The target is an HTH merR-type domain-containing protein from Gordonia, or possibly one domain of it: MSSVTLPKDRYLLKTAEFAKAIGSSPKTVRNWRLAGLGPRPTRLSASDVRYTPEDIEAWVRAVKKAGSVQAVPFGGAK

The starting antibody Fv, numbered sequentially along each chain, is: VH: EVQLQQSGAELVKPGASVKLSCTSSGFDFKLDHIQWVKQRPEEGLEWIGRIALFNGNTKYDPKFQGKATITVDTSSNTAYLQLNSLTSEDTALYYCTRITLLPRYEIEYWGQGTLVTVSA VL: DIQMTQSPASLSASVGETVTITCRASGNIDDWLSWFQQKQGKSPQLLVYSASNLADGVPSRFSGSGSGTQYSLKINSLQPEDFGTYYCQHDYWDGSTFGGGTKLEIK

Folding the sequences together gives this model.
């Protein structure tokens, strides 16, 4: 292999990409978002919601500490 | 560099069970899947199933329901594939893979494969 | 419940030629498709993910394209190390399916 190529469109994960990563359906992630749960969303438009790696990582740590998704405030750790 | 180390070859009798292992560099909160893939001699790849490390959810191809069970031990960073009621049709090379959906790119790692031979 | 149809099943080509391998899905898969190369006696290696993104270290002579139900892997200017078997895979949160494979042989 001759070089490393990083895809620039992977900086911000779509709902379905995040859902796949955690083993959940996209509907589950959307329902979390409507209920004020899950990683802090980054809204690019009214219909285009993304997640940053930093917000996902903070949320994962918060879920581990709290023991469940339901126990983590919207946006997770600070 | 991340590597997946799979357990050694198995020679087993029909009707028996076998449990294969796949050990990787470990992280308590990785956004990873572990998948298992079957390849019979001179044939193509068959997806068996996967386990998501975040929540432990599993999915299986319907033809492997009841045949295969995928588990993970997070303390040892080891995933397992148990195959039940072995027949000659189960003679194959079994791969594990690990997929990370991290911020900049998707990375996929494959183990070296474990040969299971079912012989009377 | 997606079925993947990969064609051709085998292909003979010379070094320097350009080849194209295709996969057709039984329904729309929204670019949830990867391409793999498997050399004789080796584990498969990822070439392309999300239909068109090259994996790390994959030469630029490889490219993926397509959308919806029809996807292609193109290899420009074949090199000796490109001979082997190629697979597509649809992989989504609810399951996964491999194509049947394409064996690429030296002519």

All the structures and binding effects described here come from computation rather than measurement.

## Variant 1

Heavy F29Y, heavy H33N and light W32E together make no real difference to predicted binding. Light W32 lies against target A16, E17 and K20, whereas the glutamate keeps only E17, a neighbor of the same charge. Heavy N33 preserves the histidine's hydrogen bond to the target K20 backbone, and heavy Y29 just grazes target E57. New contacts from heavy R50 and N55 may offset what is lost. The starting design remains the parent sequence.

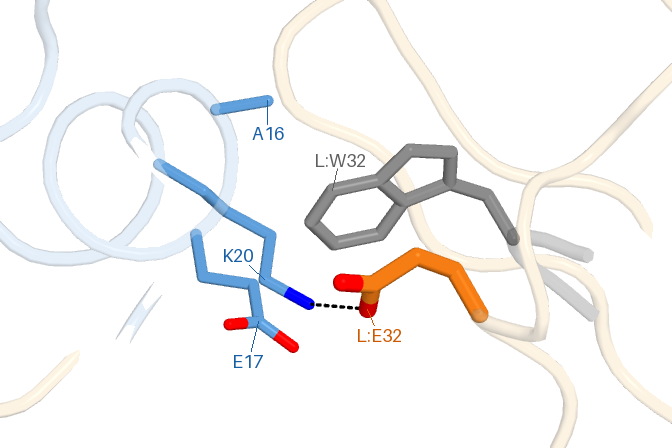
Light W32E is shown with target A16, E17 and K20, with the old side chain gray, the new one orange and target residues blue. In every panel, a dashed line is a polar contact in that particular model; the discussion ignores those that don't recur across predictions.

## Variant 2

With heavy R50N, light D91L and light Y92L, the binder is expected to hold the target far less tightly. Light D91 forms a salt bridge with target K20 that leucine cannot make, while light Y92 is marginal and heavy R50 has no lasting contact. The variant yields no reliable model of the complex, so the cause stays uncertain.

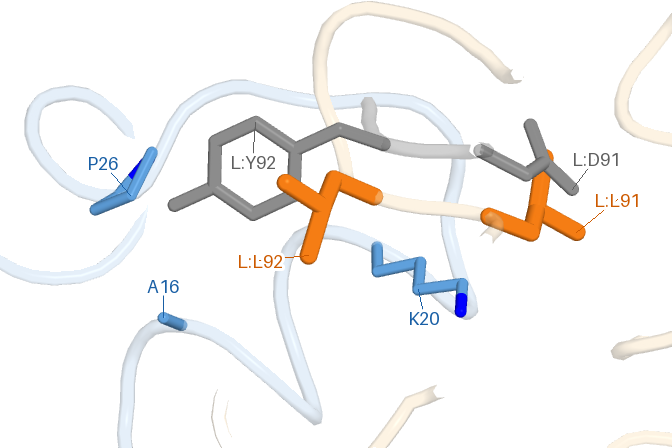
Light Y92L and D91L are shown with target A16, K20 and P26.

## Variant 3

After heavy F29Y, light D56E and light Y92F, predicted affinity stays level with the parent sequence. All three replacements are conservative, and the first two make no persistent contact before or after. Light F92 still brushes target P26, suggesting that the tyrosine hydroxyl contributes little.

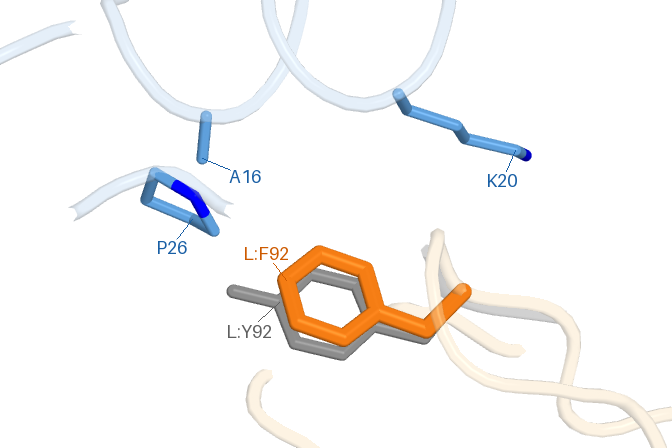
Light Y92F is shown with target A16, K20 and P26.

## Variant 4

For heavy R104S and light N53R, the computed consequence is again no difference. Light N53 only skims target P7, while the longer arginine lies against target Y11 and hydrogen-bonds to it. Heavy 104 stays clear of the target either way. The added bond brings no net benefit, perhaps because heavy K30 now sits near the similarly charged target K64.

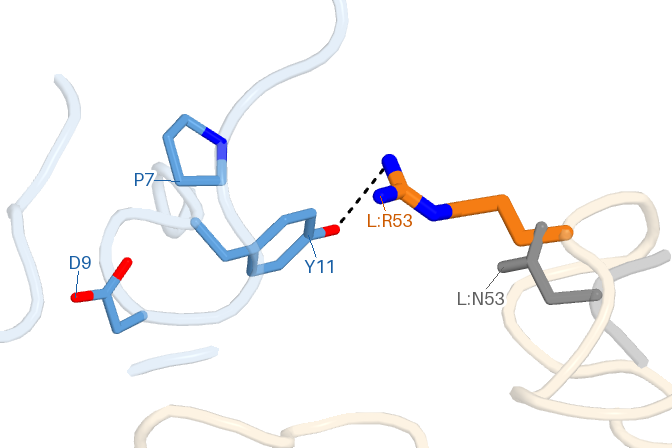
Light N53R is shown with target P7, D9 and Y11.

## Variant 5

Heavy K30T and heavy P103S are predicted to tighten binding. In CDR-H1, the lysine has no stable contact, but threonine settles against target K64. A small, neutral side chain plausibly suits that positive neighbor better. In CDR-H3, heavy 103 merely trades a faint touch on target Y11 for one on R10. Neither replacement is tested alone, and both pass into the new parent sequence.

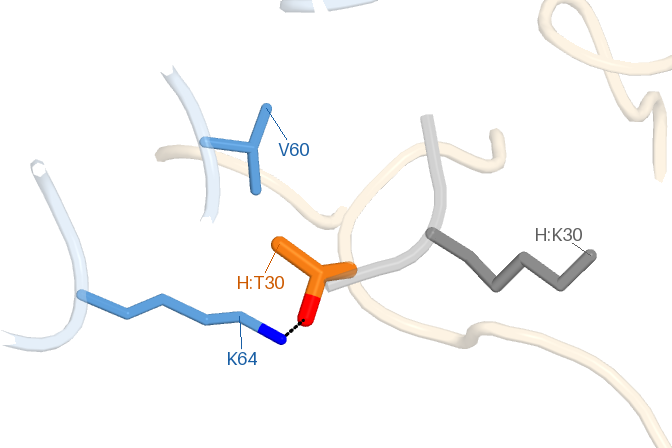
Heavy K30T is shown with target V60 and K64.

## Variant 6

Light D31W with light D91R leaves predicted affinity sharply diminished. Light D91, in CDR-L3, holds target K20 through a salt bridge and a backbone hydrogen bond. Arginine gives up both and puts a positive charge beside the lysine, and heavy H33 stops leaning on K20. Light 31 is out of contact either way. The charge reversal looks costly in this setting, though it is not isolated.

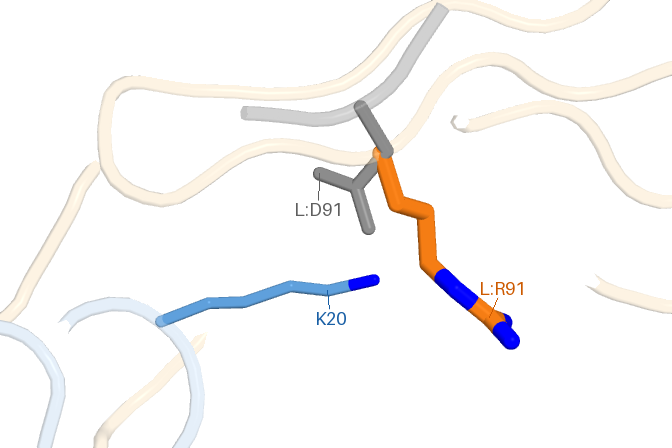
Light D91R is shown with target K20.

## Variant 7

The modelled result of heavy L31A and light Y92G is a loss of binding. Heavy L31 rests on V60 in a target helix, but alanine is too short and only grazes target A21. Light Y92 has little contact for glycine to remove. Lost hydrophobic burial is a reasonable explanation, although glycine may also loosen CDR-L3.

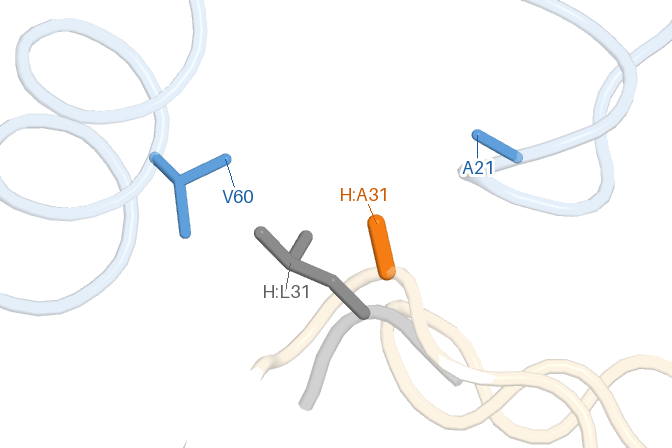
Heavy L31A is shown with target A21 and V60.

## Variant 8

Combining heavy L31A, light D31W and light D91R should, by prediction, make binding much weaker. Heavy A31 again falls short of target V60, light R91 replaces the salt bridge to target K20 with an opposing positive charge, and light W31 finds no partner. The light-chain pair already fares this badly without the alanine, so its share is unclear.

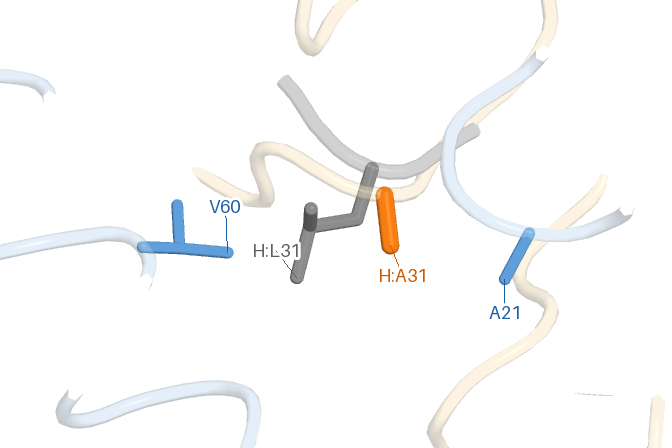
Heavy L31A is shown with target A21 and V60.

## Variant 9

With heavy L31A, L102G and E106M, computed affinity falls far below the parent sequence. Heavy L31 gives up target V60, and heavy L102 gives up target L13 and I56. Methionine drops heavy E106's faint contact with target R10. The binder repositions, and heavy L101 moves from target K20 and A21 to L13. Shortening both leucines at once may strip too much hydrophobic contact.

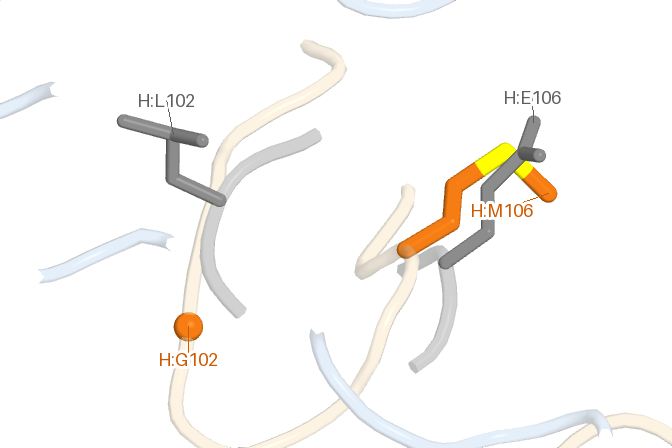
Heavy L102G and E106M are shown with the old binder superimposed on the new pose, with no target residue near enough to draw.

## Variant 10

Heavy L31V, heavy T100M and light Y92N produce no appreciable change in predicted binding. Unlike alanine, valine still reaches target V60, which suggests that a branched hydrophobic side chain is enough here. Heavy 100 remains out of contact, and light N92 keeps just a glancing touch on target K20.

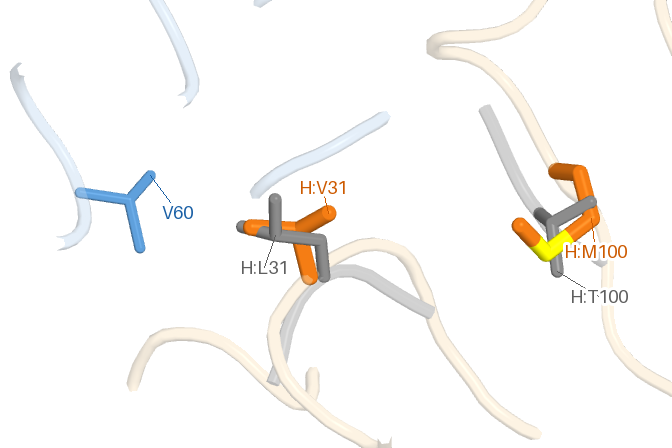
Heavy L31V and T100M are shown with target V60.

## Variant 11

Heavy L31A paired with light D91R is expected to bind far less tightly. These remove the leucine that covers target V60 and the aspartate that pairs with target K20. No trustworthy complex emerges, so the new contacts cannot be read, but a large loss evidently does not require light D31W.

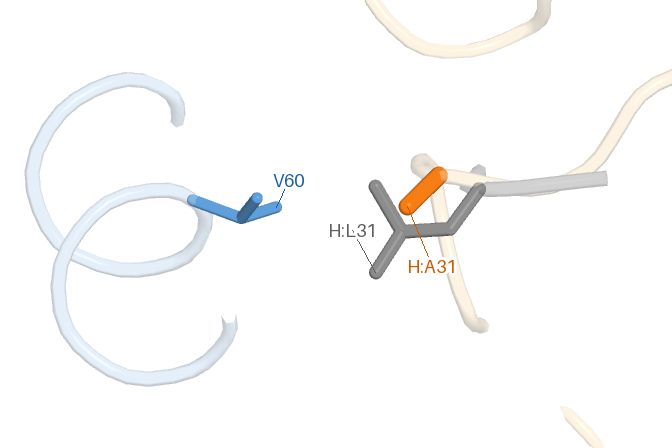
Heavy L31A is shown with target V60.

## Variant 12

After heavy L102N, heavy R104P and light Y92Q, predicted affinity is greatly reduced. The polar asparagine abandons the leucine's contacts with target L13 and I56, and light Q92 leaves the surface. Heavy P104 extends the arginine's contact with target L6 to P7 and Y11, yet the variant still suffers. Lost hydrophobic cover or a proline-constrained CDR-H3 could be responsible.

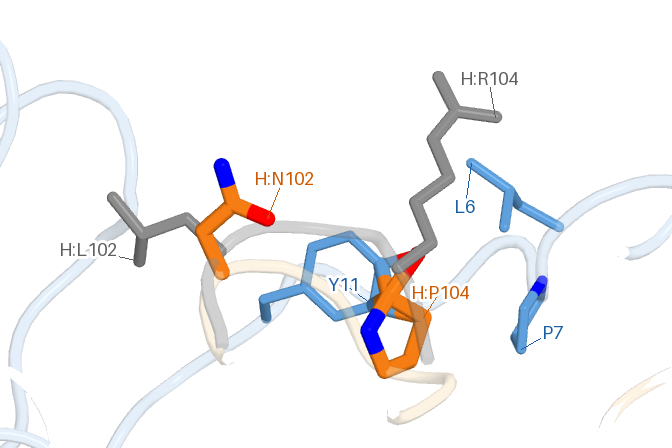
Heavy R104P and L102N are shown with target L6, P7 and Y11, with the old binder superimposed on the new pose.

## Variant 13

Light W32L and light D91R bring a predicted loss. Leucine keeps the tryptophan's contacts with target A16, E17 and K20, while arginine again exchanges the K20 salt bridge for repulsion. However, heavy E106 now pairs with that lysine, and light S50 hydrogen-bonds to target E17. This may explain why the loss is milder than in the earlier arginine variants.

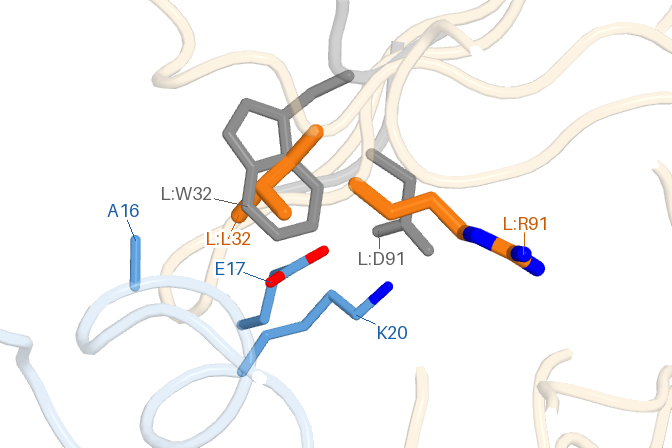
Light W32L and D91R are shown with target A16, E17 and K20.

## Variant 14

Heavy H33N with light W32L is predicted to bind more tightly. The asparagine hydrogen-bonds to the backbone of target A21, where histidine used K20, and the leucine retains only target E17. The binder shifts: heavy N55 engages target G23, heavy L101 moves from target K20 to L13, and heavy L102 leaves target I56. Smaller side chains around K20 may allow a better seating. Neither replacement can be credited alone, and both join the parent sequence.

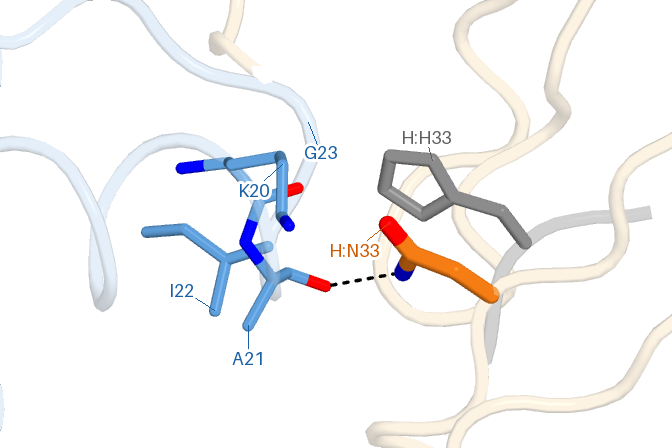
Heavy H33N is shown with target K20, A21, I22 and G23.

## Variant 15

With heavy S103P and light Y92R, computed affinity is retained. Proline brushes target P53 just as serine does. Arginine loses the tyrosine's contacts with target A16 and P26, but light D30 and L32 take up A16, perhaps compensating. Restoring proline at no net cost hints that heavy S103 is not essential.

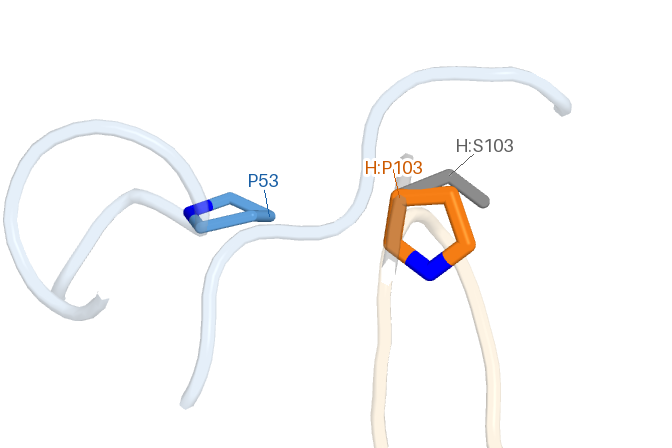
Heavy S103P is shown with target P53.

## Variant 16

On this parent sequence, heavy L31A, light D31W and light D91R give a large predicted loss. Each removes a working contact: heavy L31 lies on target I56 and V60, light D31 now forms a salt bridge with target K14, and light D91 forms one with target K20. The variant cannot be placed on the target with confidence.

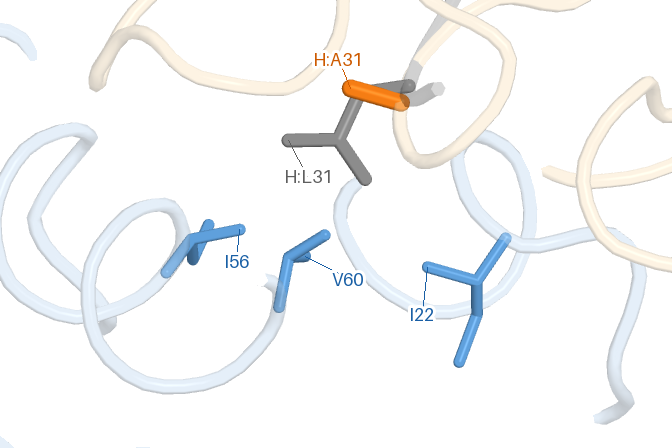
Heavy L31A is shown with target I22, I56 and V60, with the variant superimposed on the earlier design's pose.

## Variant 17

Heavy T58I, heavy L102G and light D91R are expected to strengthen binding. Heavy L102 by now only grazes target E57, so glycine sacrifices little, and neighboring heavy L101 gains target P53 and I56. Added loop flexibility may let it settle there. Heavy 58 makes no contact either way, and heavy L31 loses target V60.

Light R91 still forfeits the salt bridge and sits beside target K20, so its contacts do not explain the gain. Heavy E106 pairs with that lysine and may soften the penalty. All three replacements enter the parent sequence, with none shown to help by itself.

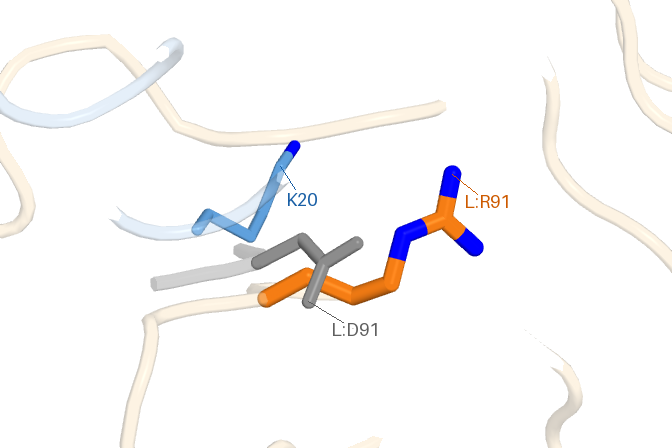
Light D91R is shown with target K20.

## Variant 18

After heavy A52Y, light Y49F and light W93P, predicted affinity drops steeply. Light W93 spreads over target S24, S25 and P26, whereas proline reaches only S24. Light F49 keeps target Y11. Heavy Y52 presses on target A21, I22 and G23, which alanine merely skims, but heavy N33 loses its backbone hydrogen bond. Both the missing tryptophan and crowding by the tyrosine are plausible causes.

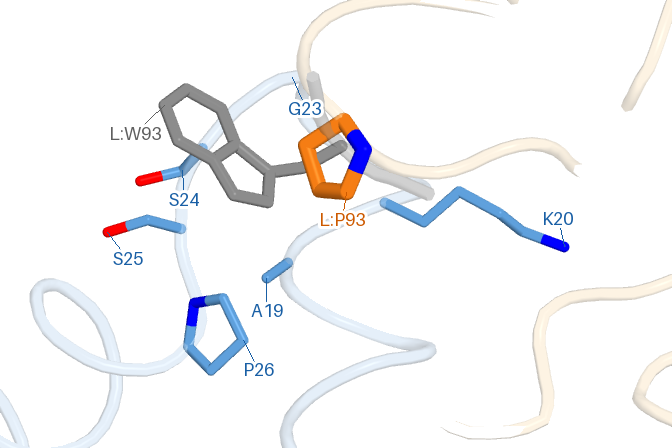
Light W93P is shown with target A19, K20, G23, S24, S25 and P26.

## What the predictions favor

Variant 17 is the best overall, with a confidently modelled interface and much stronger predicted binding than the start. It carries heavy K30T, H33N, T58I, L102G and P103S, and light W32L and D91R: VH: EVQLQQSGAELVKPGASVKLSCTSSGFDFTLDNIQWVKQRPEEGLEWIGRIALFNGNIKYDPKFQGKATITVDTSSNTAYLQLNSLTSEDTALYYCTRITLGSRYEIEYWGQGTLVTVSA VL: DIQMTQSPASLSASVGETVTITCRASGNIDDLLSWFQQKQGKSPQLLVYSASNLADGVPSRFSGSGSGTQYSLKINSLQPEDFGTYYCQHRYWDGSTFGGGTKLEIK

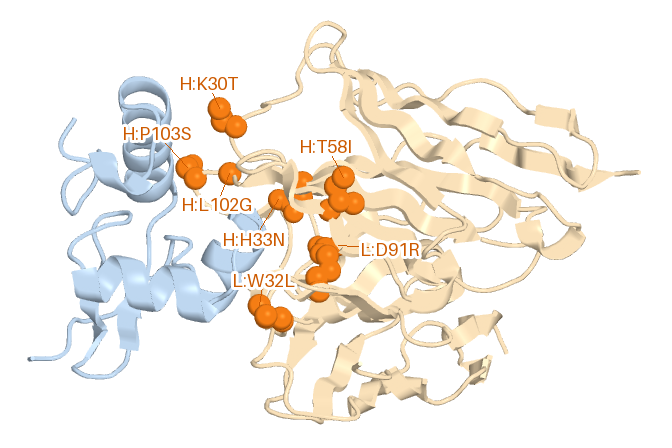
The final complex is shown with the target pale blue, the binder pale orange and side chains that differ from the start as orange spheres.

The predictions favor hydrophobic cover for the target's nonpolar face. Heavy L31 meets target I56, heavy F54 covers target I22, W59, V60 and V63, and heavy L101 spans target Y11, L13, P53 and I56. Heavy 31 appears to need leucine or valine, since every variant with alanine fares worse. Heavy 102 can be glycine in a design where heavy L101 covers that patch.

Along the target backbone from A21 to G23, the modelled interface uses compact hydrogen-bonding side chains, heavy N33 and N55, with the broad ring of light W93 over target S24 to P26. Leucine suffices at light 32, and light 92 tolerates several chemistries.

Around the edges, the favored design complements charge: light D30 and D31 meet target K14, heavy R104 meets target D9, and neutral heavy T30 sits by target K64. Target K20 seems to want an acidic partner, either light D91 or heavy E106. Light R91 appears in just one improved variant and is no general recipe. The predictions argue against leaving K20 unpaired, stripping hydrophobic contacts that no neighbor takes over, or combining bulk at heavy 52 with loss of the tryptophan at light 93.